Side-chain replacements in a minibinder against the ribonuclease P protein

The surface that the binder covers on the ribonuclease P protein component of Halorhodospira spans helices, strands and loops. It is rich in arginine and lysine, with small nonpolar patches among the charges. The binder is a helical protein of 63 residues. All structures and binding effects described here come from computation, and none has been measured.

Target sequence: MSADERFPRGARLLRRREFEGVLRAPEWRTANRYFRVSARQNQCGRPRLGLAVPKRVLRLAIQRHRVKRIIRESFRVRQGGLPDHDFVVGVRGAVAEADNATLFSALEELWAHARGRPCDGS

Starting binder: QESIEEYFERFEDFFEEVVENEDITQEEIAEEMESLIREMAKNNGLSYDEAWDEFYDYFDIEQ

Here is the predicted structure of the unmutated complex.
């Protein structure tokens, strides 16, 4: 795996203003049983990720850490094919009881949807 | 008077409604998010930015 496929530390997490912007004005959104995604085009030349893993859905820090790790890893593997959008990935209640394979499959569905989005911002 | 925690329940309920109701437009999402943030801020003595900070902490969002 080349260095270009690695997940750059500075690009993987949205800053708060970018996060707020995606939540208030998503250009597109999609969901399945486990996750929801809101997204909008950015001017950074790469996809970026924001995670919304509320403490009320996953009360234990270890649960949140597990799910965040799965989302980040899935994004890391797929980021080369994603449009230059800011993605906010939120969890739904069913995530707490799903095994890792199920969660990775659910994220693949979301990334497939994202790959169909044009970069023109509509 | 609603507590900050009650507002987070309303945020979560709204996000689930958005998933379940395809008729909710992106403009309606923006309006509801803004309304909830401003109402939470007003009722809890927070600035607008402080209310967003509470939101980010609740959703476990890193700076």
């Amino acid at each position: 795996m080349s260095a270009d496929e690695r997940f750059p530390r500075g690009a993987r997490l949205l800053r708060r203003r970018e996060f707020e912007g995606v939540l208030r004005a998503p250009e597109w959104r999609t969901a399945n049983r486990y996750f929801r995604v809101s997204a909008r085009q950015n001017q950074c030349g790469r996809p970026r990720l924001g995670l919304a893993v509320p403490k009320r859905v996953l009360r234990l820090a270890i649960q949140r850490h597990r799910v965040k790790r799965i989302i980040r890893e899935s994004f890391r593997v797929r980021q080369g094919g994603l449009p230059d959008h800011d993605f906010v990935v939120g969890v739904r209640g069913a995530v707490a009881e799903a095994d890792n394979a199920t969660l990775f499959s659910a994220l693949e569905e979301l990334w497939a949807h994202a790959r169909g989005r044009p970069c023109d911002g509509s | 008077q609603e507590s900050i925690e009650e507002y987070f329940e309303r945020f979560e309920d709204f996000f689930e409604e958005v998933v379940e109701n395809e008729d909710i437009t992106q403009e309606e999402i923006a309006e509801e998010m803004e309304s909830l943030i401003r109402e939470m801020a007003k009722n809890n003595g927070l600035s607008y930015d402080e209310a967003w900070d509470e939101f980010y902490d609740y959703f476990d969002i890193e700076q």

The starting binder has no reliably predicted placement on the target. Each step makes replacements in the best design so far and is compared with it.

The first step, E9M/V19G/Y48F, ranks worse in the prediction. Neither version settles on the target, so contacts cannot explain the result, although glycine at binder position 19 may weaken the first helix.

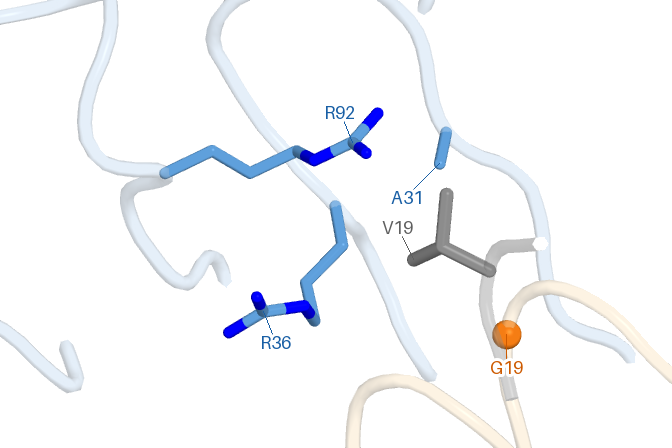
V19G near target Ala31, Arg36 and Arg92, with the old side chain in gray, the new one in orange and target residues in blue. Here and below, any dashes link polar atoms that lie close in one sampled model; the text counts only contacts that most of the models share.

F15T/Q26L/F59L comes out behind in the prediction. The binder gives up aromatic rings in its first and third helices and a polar side chain in its second, and its placement remains uncertain.

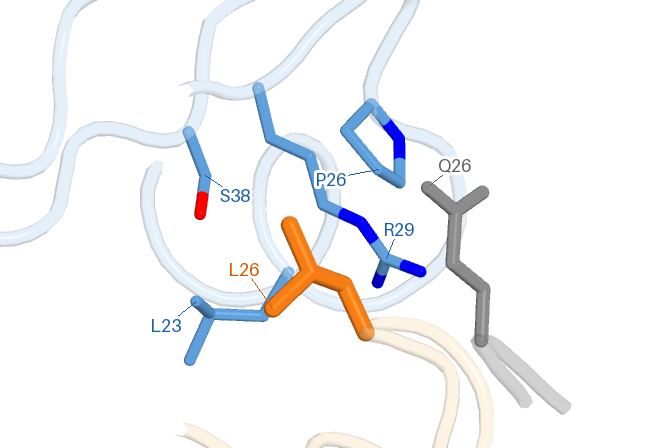
Q26L near target Leu23, Pro26, Arg29 and Ser38, with the old binder laid onto the new pose.

F15L/E16P/E22L is expected to hurt. Again there are no dependable contacts to compare, but proline lacks a backbone NH and could disrupt the binder's first helix.

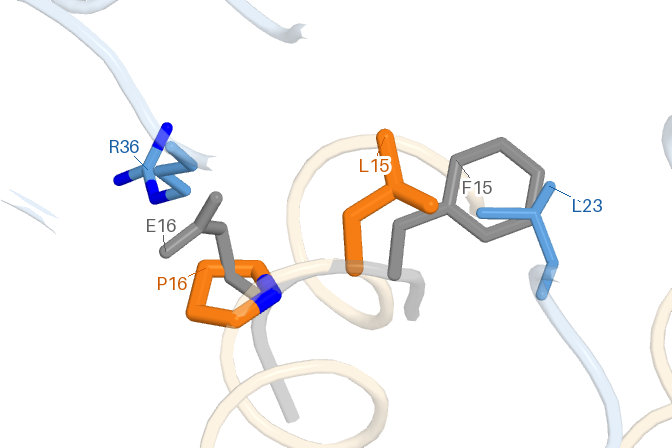
E16P and F15L near target Leu23 and Arg36, with the old binder laid onto the new pose.

With E12M/E20R/F55K, the design ranks worse and still finds no clear position. Removing acids and adding bases plausibly suits this positively charged target poorly.

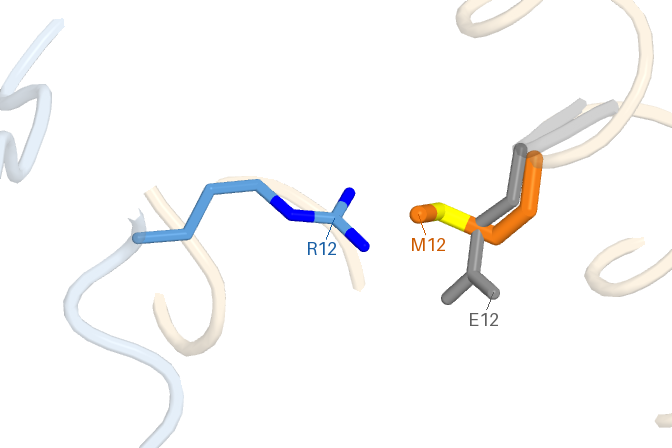
E12M near target Arg12, with the old binder laid onto the new pose.

With E16N alone, the modelled interface improves, and the replacement is carried forward. The binder now adopts a well-defined pose, in which Asn16 of its first helix hydrogen-bonds to target Arg36. A short, neutral amide can accept a hydrogen bond from arginine, though this contact does not explain why glutamate fares worse.

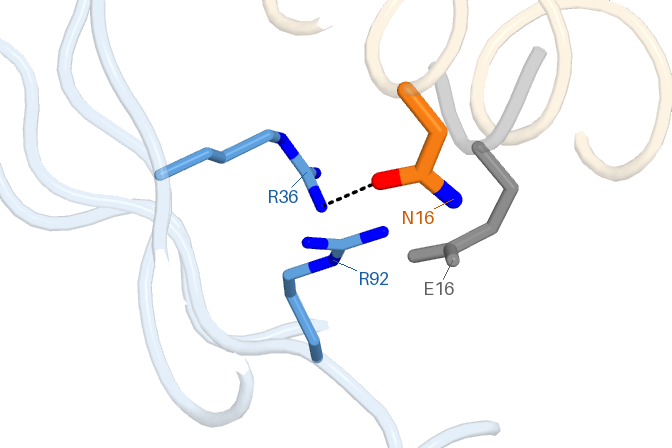
E16N with target Arg36 and Arg92.

E12L/A30N/Y56D ranks far worse, and the predicted pose is lost. Binder Glu12 had formed a salt bridge with target Arg56 and rested against Pro54, while the backbone of binder Ala30 had bonded to that of target Arg24. Binder Tyr56, in the third helix, had lain against target Arg16 and hydrogen-bonded to its backbone and to target Glu20. Leucine cannot form a salt bridge, and aspartate could repel that glutamate, so either may contribute.

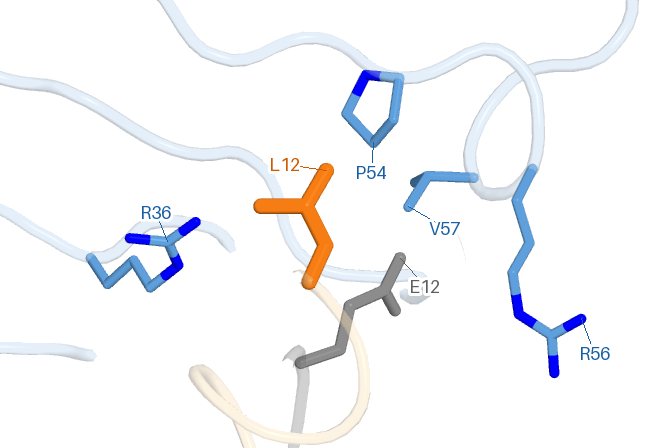
E12L with target Arg36, Pro54, Arg56 and Val57.

I29D/D57E/D60Y also falls far behind in the prediction, leaving no dependable pose. Binder Ile29 had packed against target Arg24 and Pro26, binder Asp57 had paired with target Lys55, and Asp60 in the binder's tail had formed salt bridges with target Arg64 and Lys68. Position 57 stays acidic, so the lost nonpolar surface at 29 and lost charge at 60 seem the likelier causes.

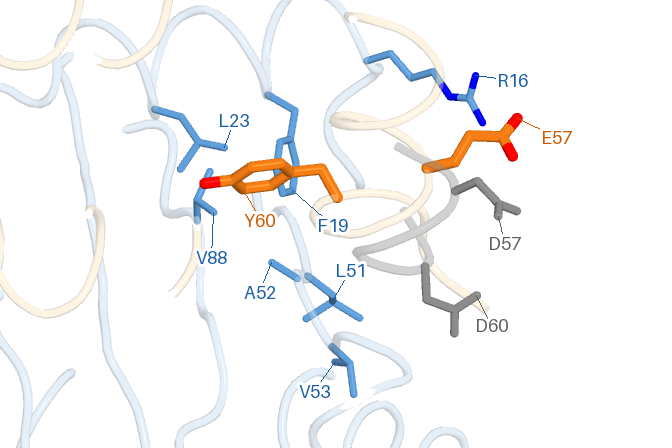
D60Y and D57E with target Arg16, Phe19, Leu23, Leu51, Ala52, Val53 and Val88, the variant laid onto the earlier design's pose.

Q26R/M33L/Y58E ranks far better in the prediction and becomes the best design so far. Binder Tyr58 had leaned on target Pro54 and Arg56. Glu58 keeps its backbone bond to target Lys55, lies against that residue, and adds hydrogen bonds to the backbone of Lys55 and Arg56, as suits a carboxylate facing a loop. In the binder's second helix, Leu33 extends methionine's contact with target Arg24 to Leu23. Binder Arg26 still touches target Ala25 and Pro26, but loses glutamine's hydrogen bond and approaches the like charge of target Arg40. Binder Asn16 also reaches target Arg92. Positions 33 and 58 offer the more plausible explanations, though neither is isolated.

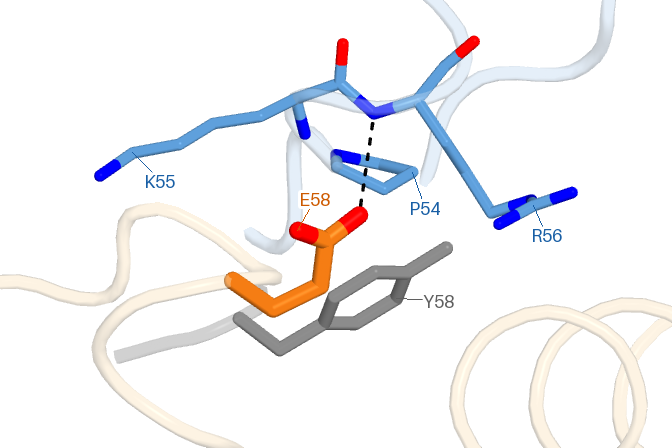
Y58E with target Pro54, Lys55 and Arg56.

E9S leaves the predicted ranking about the same and is not kept. Glu9 in the binder's first helix lies against target Arg56, which the shorter serine only grazes, and binder Glu62 gains a salt bridge with target Lys68. An acid at position 9 appears dispensable.

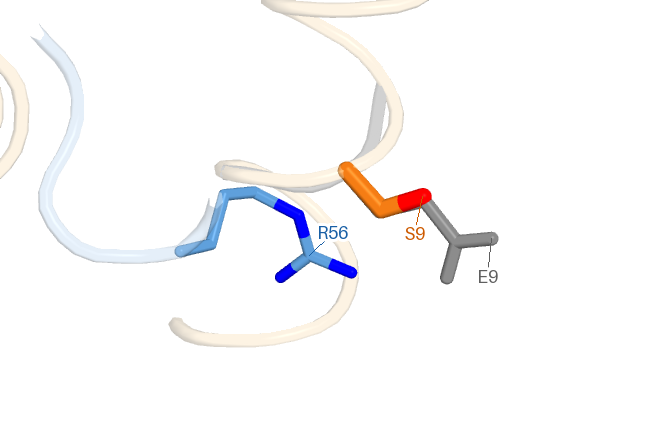
E9S with target Arg56.

With V19T/I24M/D60N, the modelled interface deteriorates sharply and the pose dissolves. Binder Val19 had nestled against target Arg29, Ala31 and Arg36, where threonine would be more polar. Binder Ile24 had bonded to target Arg29 through its backbone, which methionine could also do. Asparagine at 60 removes the charge facing target Arg64 and Lys68; like the tyrosine variant, this suggests a need for an acid without proving it.

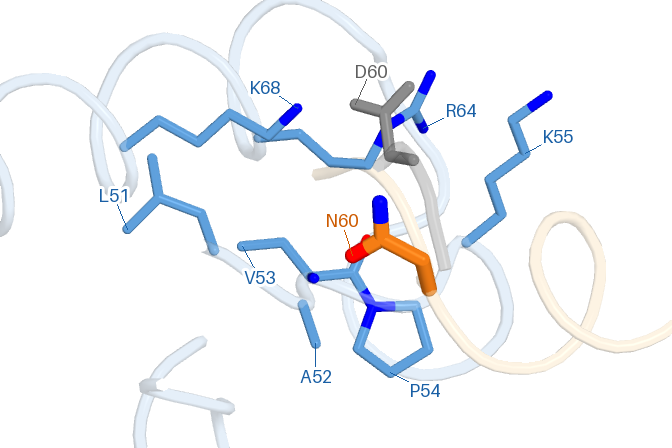
D60N with target Leu51, Ala52, Val53, Pro54, Lys55, Arg64 and Lys68, the variant laid onto the earlier design's pose.

F8Q/F15L/D53E is expected to hurt greatly. Locally, little changes: binder Gln8 brushes target Arg56 as phenylalanine did, Leu15 still meets target Leu23 and Arg36, and Glu53 keeps the salt bridge with target Arg16. Elsewhere, binder Ala30, Phe55 and Tyr56 lose packing against target Arg24, Leu23 and Glu20, respectively, while binder Arg26 and Trp52 gain some. Losing aromatic bulk may shift the helices, but the contacts do not fully explain so large a decline.

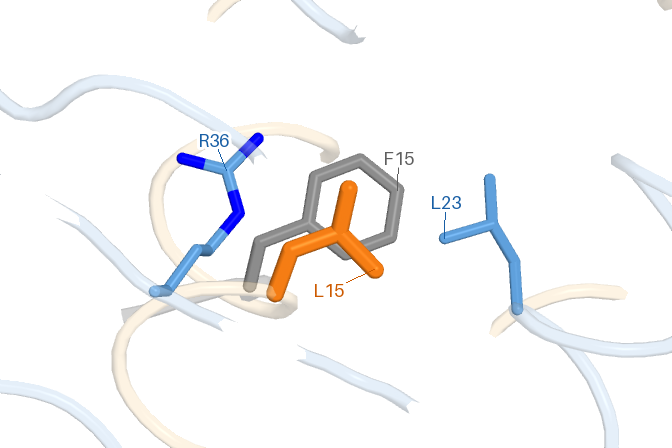
F15L with target Leu23 and Arg36.

E9Q/E12D/A30G comes out ahead in the prediction and is carried forward. Binder Gln9 adds a hydrogen bond to the existing contact with target Arg56. Binder Asp12 keeps the salt bridge that Glu12 had by now formed with target Arg36, but no longer touches Pro54 or Arg56. Binder Gly30 gives up alanine's packing against target Arg24 while preserving the backbone bond, and binder Glu62 pairs with target Lys68. The shorter acid may leave Arg56 freer to meet the glutamine, although the replacements cannot be credited separately.

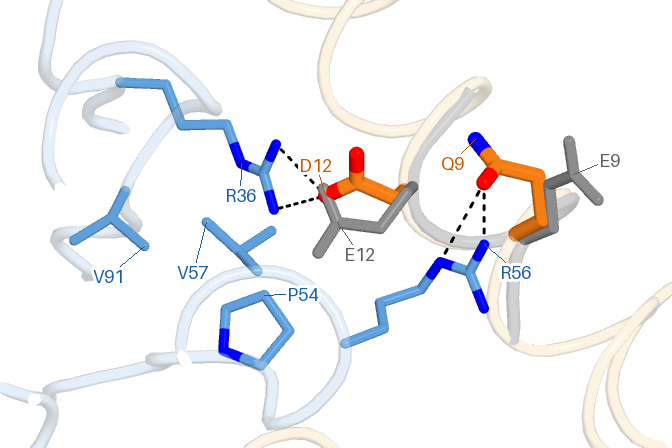
E12D and E9Q with target Arg36, Pro54, Arg56, Val57 and Val91.

D12E/F15Y/E58D ranks far worse, with no reliable predicted pose. Glutamate at binder position 12 was compatible with a pose earlier, which directs suspicion elsewhere. Tyrosine adds a hydroxyl where binder Phe15 met target Leu23 and Arg36, and aspartate may be too short for the bonds that binder Glu58 made to the backbone of target Lys55 and Arg56.

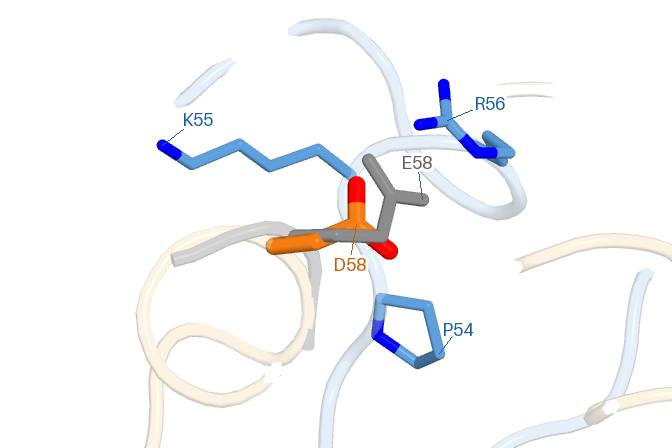
E58D with target Pro54, Lys55 and Arg56.

E22M makes no appreciable difference to the prediction and is not kept. In the loop after the binder's first helix, methionine settles against target Arg29, which glutamate scarcely reached. The added packing apparently counts for little, or merely offsets the lost charge.

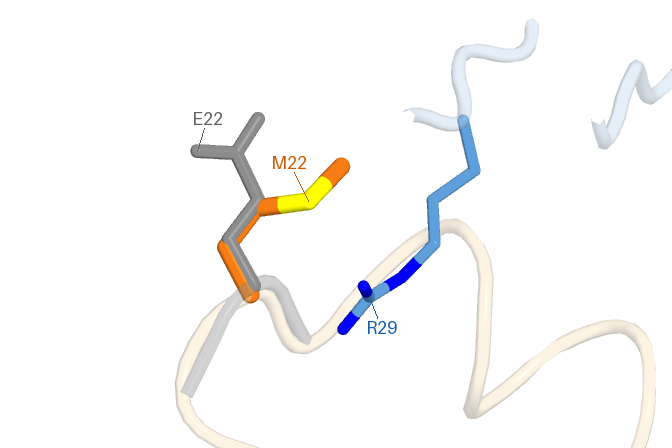
E22M with target Arg29.

Under F8V/E22D/L33P, the modelled interface deteriorates severely and the placement becomes uncertain. Binder Phe8 and Glu22 had only skimmed target Arg56 and Arg29, respectively, whereas binder Leu33 had packed against target Leu23 and Arg24. Proline could both remove that packing and distort the second helix, making it the likeliest cause.

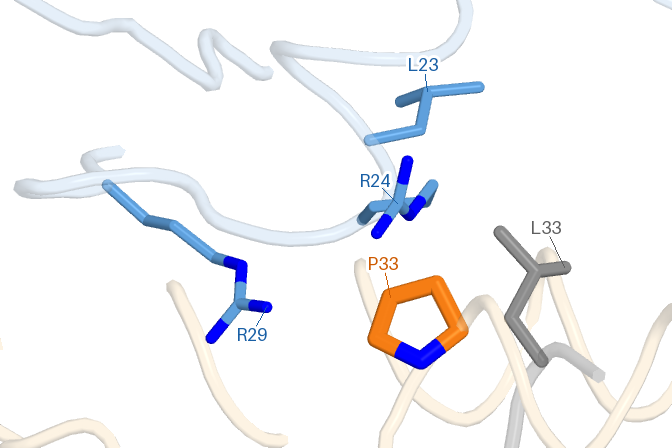
L33P with target Leu23, Arg24 and Arg29.

Q1H/I4L/I24L ranks about level in the prediction and is not kept. Binder positions 1 and 4 have no persistent target contact before or after. Binder Leu24 bonds to target Arg29 through its backbone just as isoleucine did, which probably explains the tolerance.

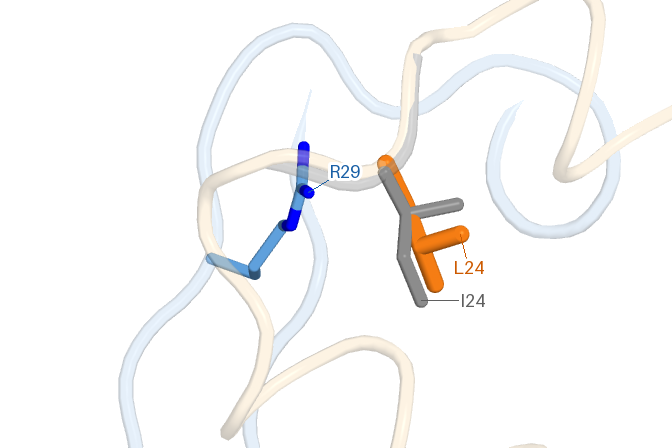
I24L with target Arg29.

The best design overall carries E9Q/E12D/E16N/Q26R/A30G/M33L/Y58E. It ranks far better than the start and has a confidently predicted interface.

Final binder: QESIEEYFQRFDDFFNEVVENEDITREEIGEELESLIREMAKNNGLSYDEAWDEFYDEFDIEQ

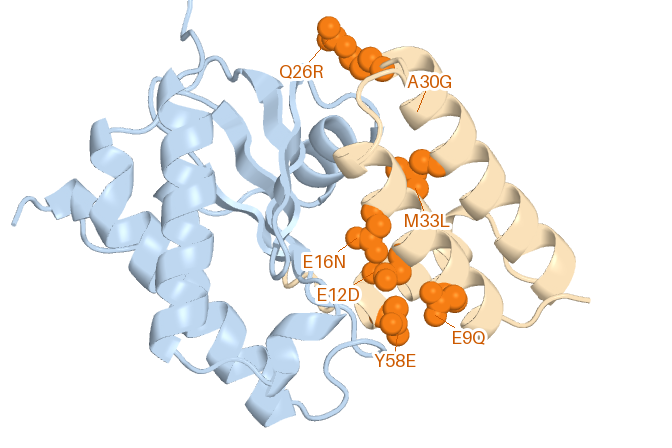
The whole final complex, with the target in pale blue, the binder in pale orange and side chains that differ from the start as orange spheres.

The predictions favor a binder that meets this target's positive charges with well-placed acids and amides. Asparagine at binder position 16, bonding to target Arg36 and Arg92, is the only replacement shown to help on its own. The favored design also has glutamine at 9 for target Arg56, aspartate at 12 for Arg36, and glutamate at 58 for the backbone of Lys55 and Arg56. Its acids at 53, 57, 60 and 62 pair with target Arg16, Lys55, Arg64, Lys68 and Arg72.

Between the charges, the predictions favor nonpolar packing: binder Phe15, Leu33 and Phe55 around target Leu23, binder Val19 at target Ala31, and binder Ile29 at target Pro26. Binder Tyr56 supplies both a ring and a hydroxyl to target Arg16 and Glu20, and binder Phe59 lies against target Ala52 and Pro54. Binder positions 1, 4, 9, 22 and 24 tolerate the alternatives noted. The changes to avoid, all inferred from combined replacements, are proline within a helix, loss of the charge at 60, a shorter acid at 58, and smaller or more polar side chains at the packing positions.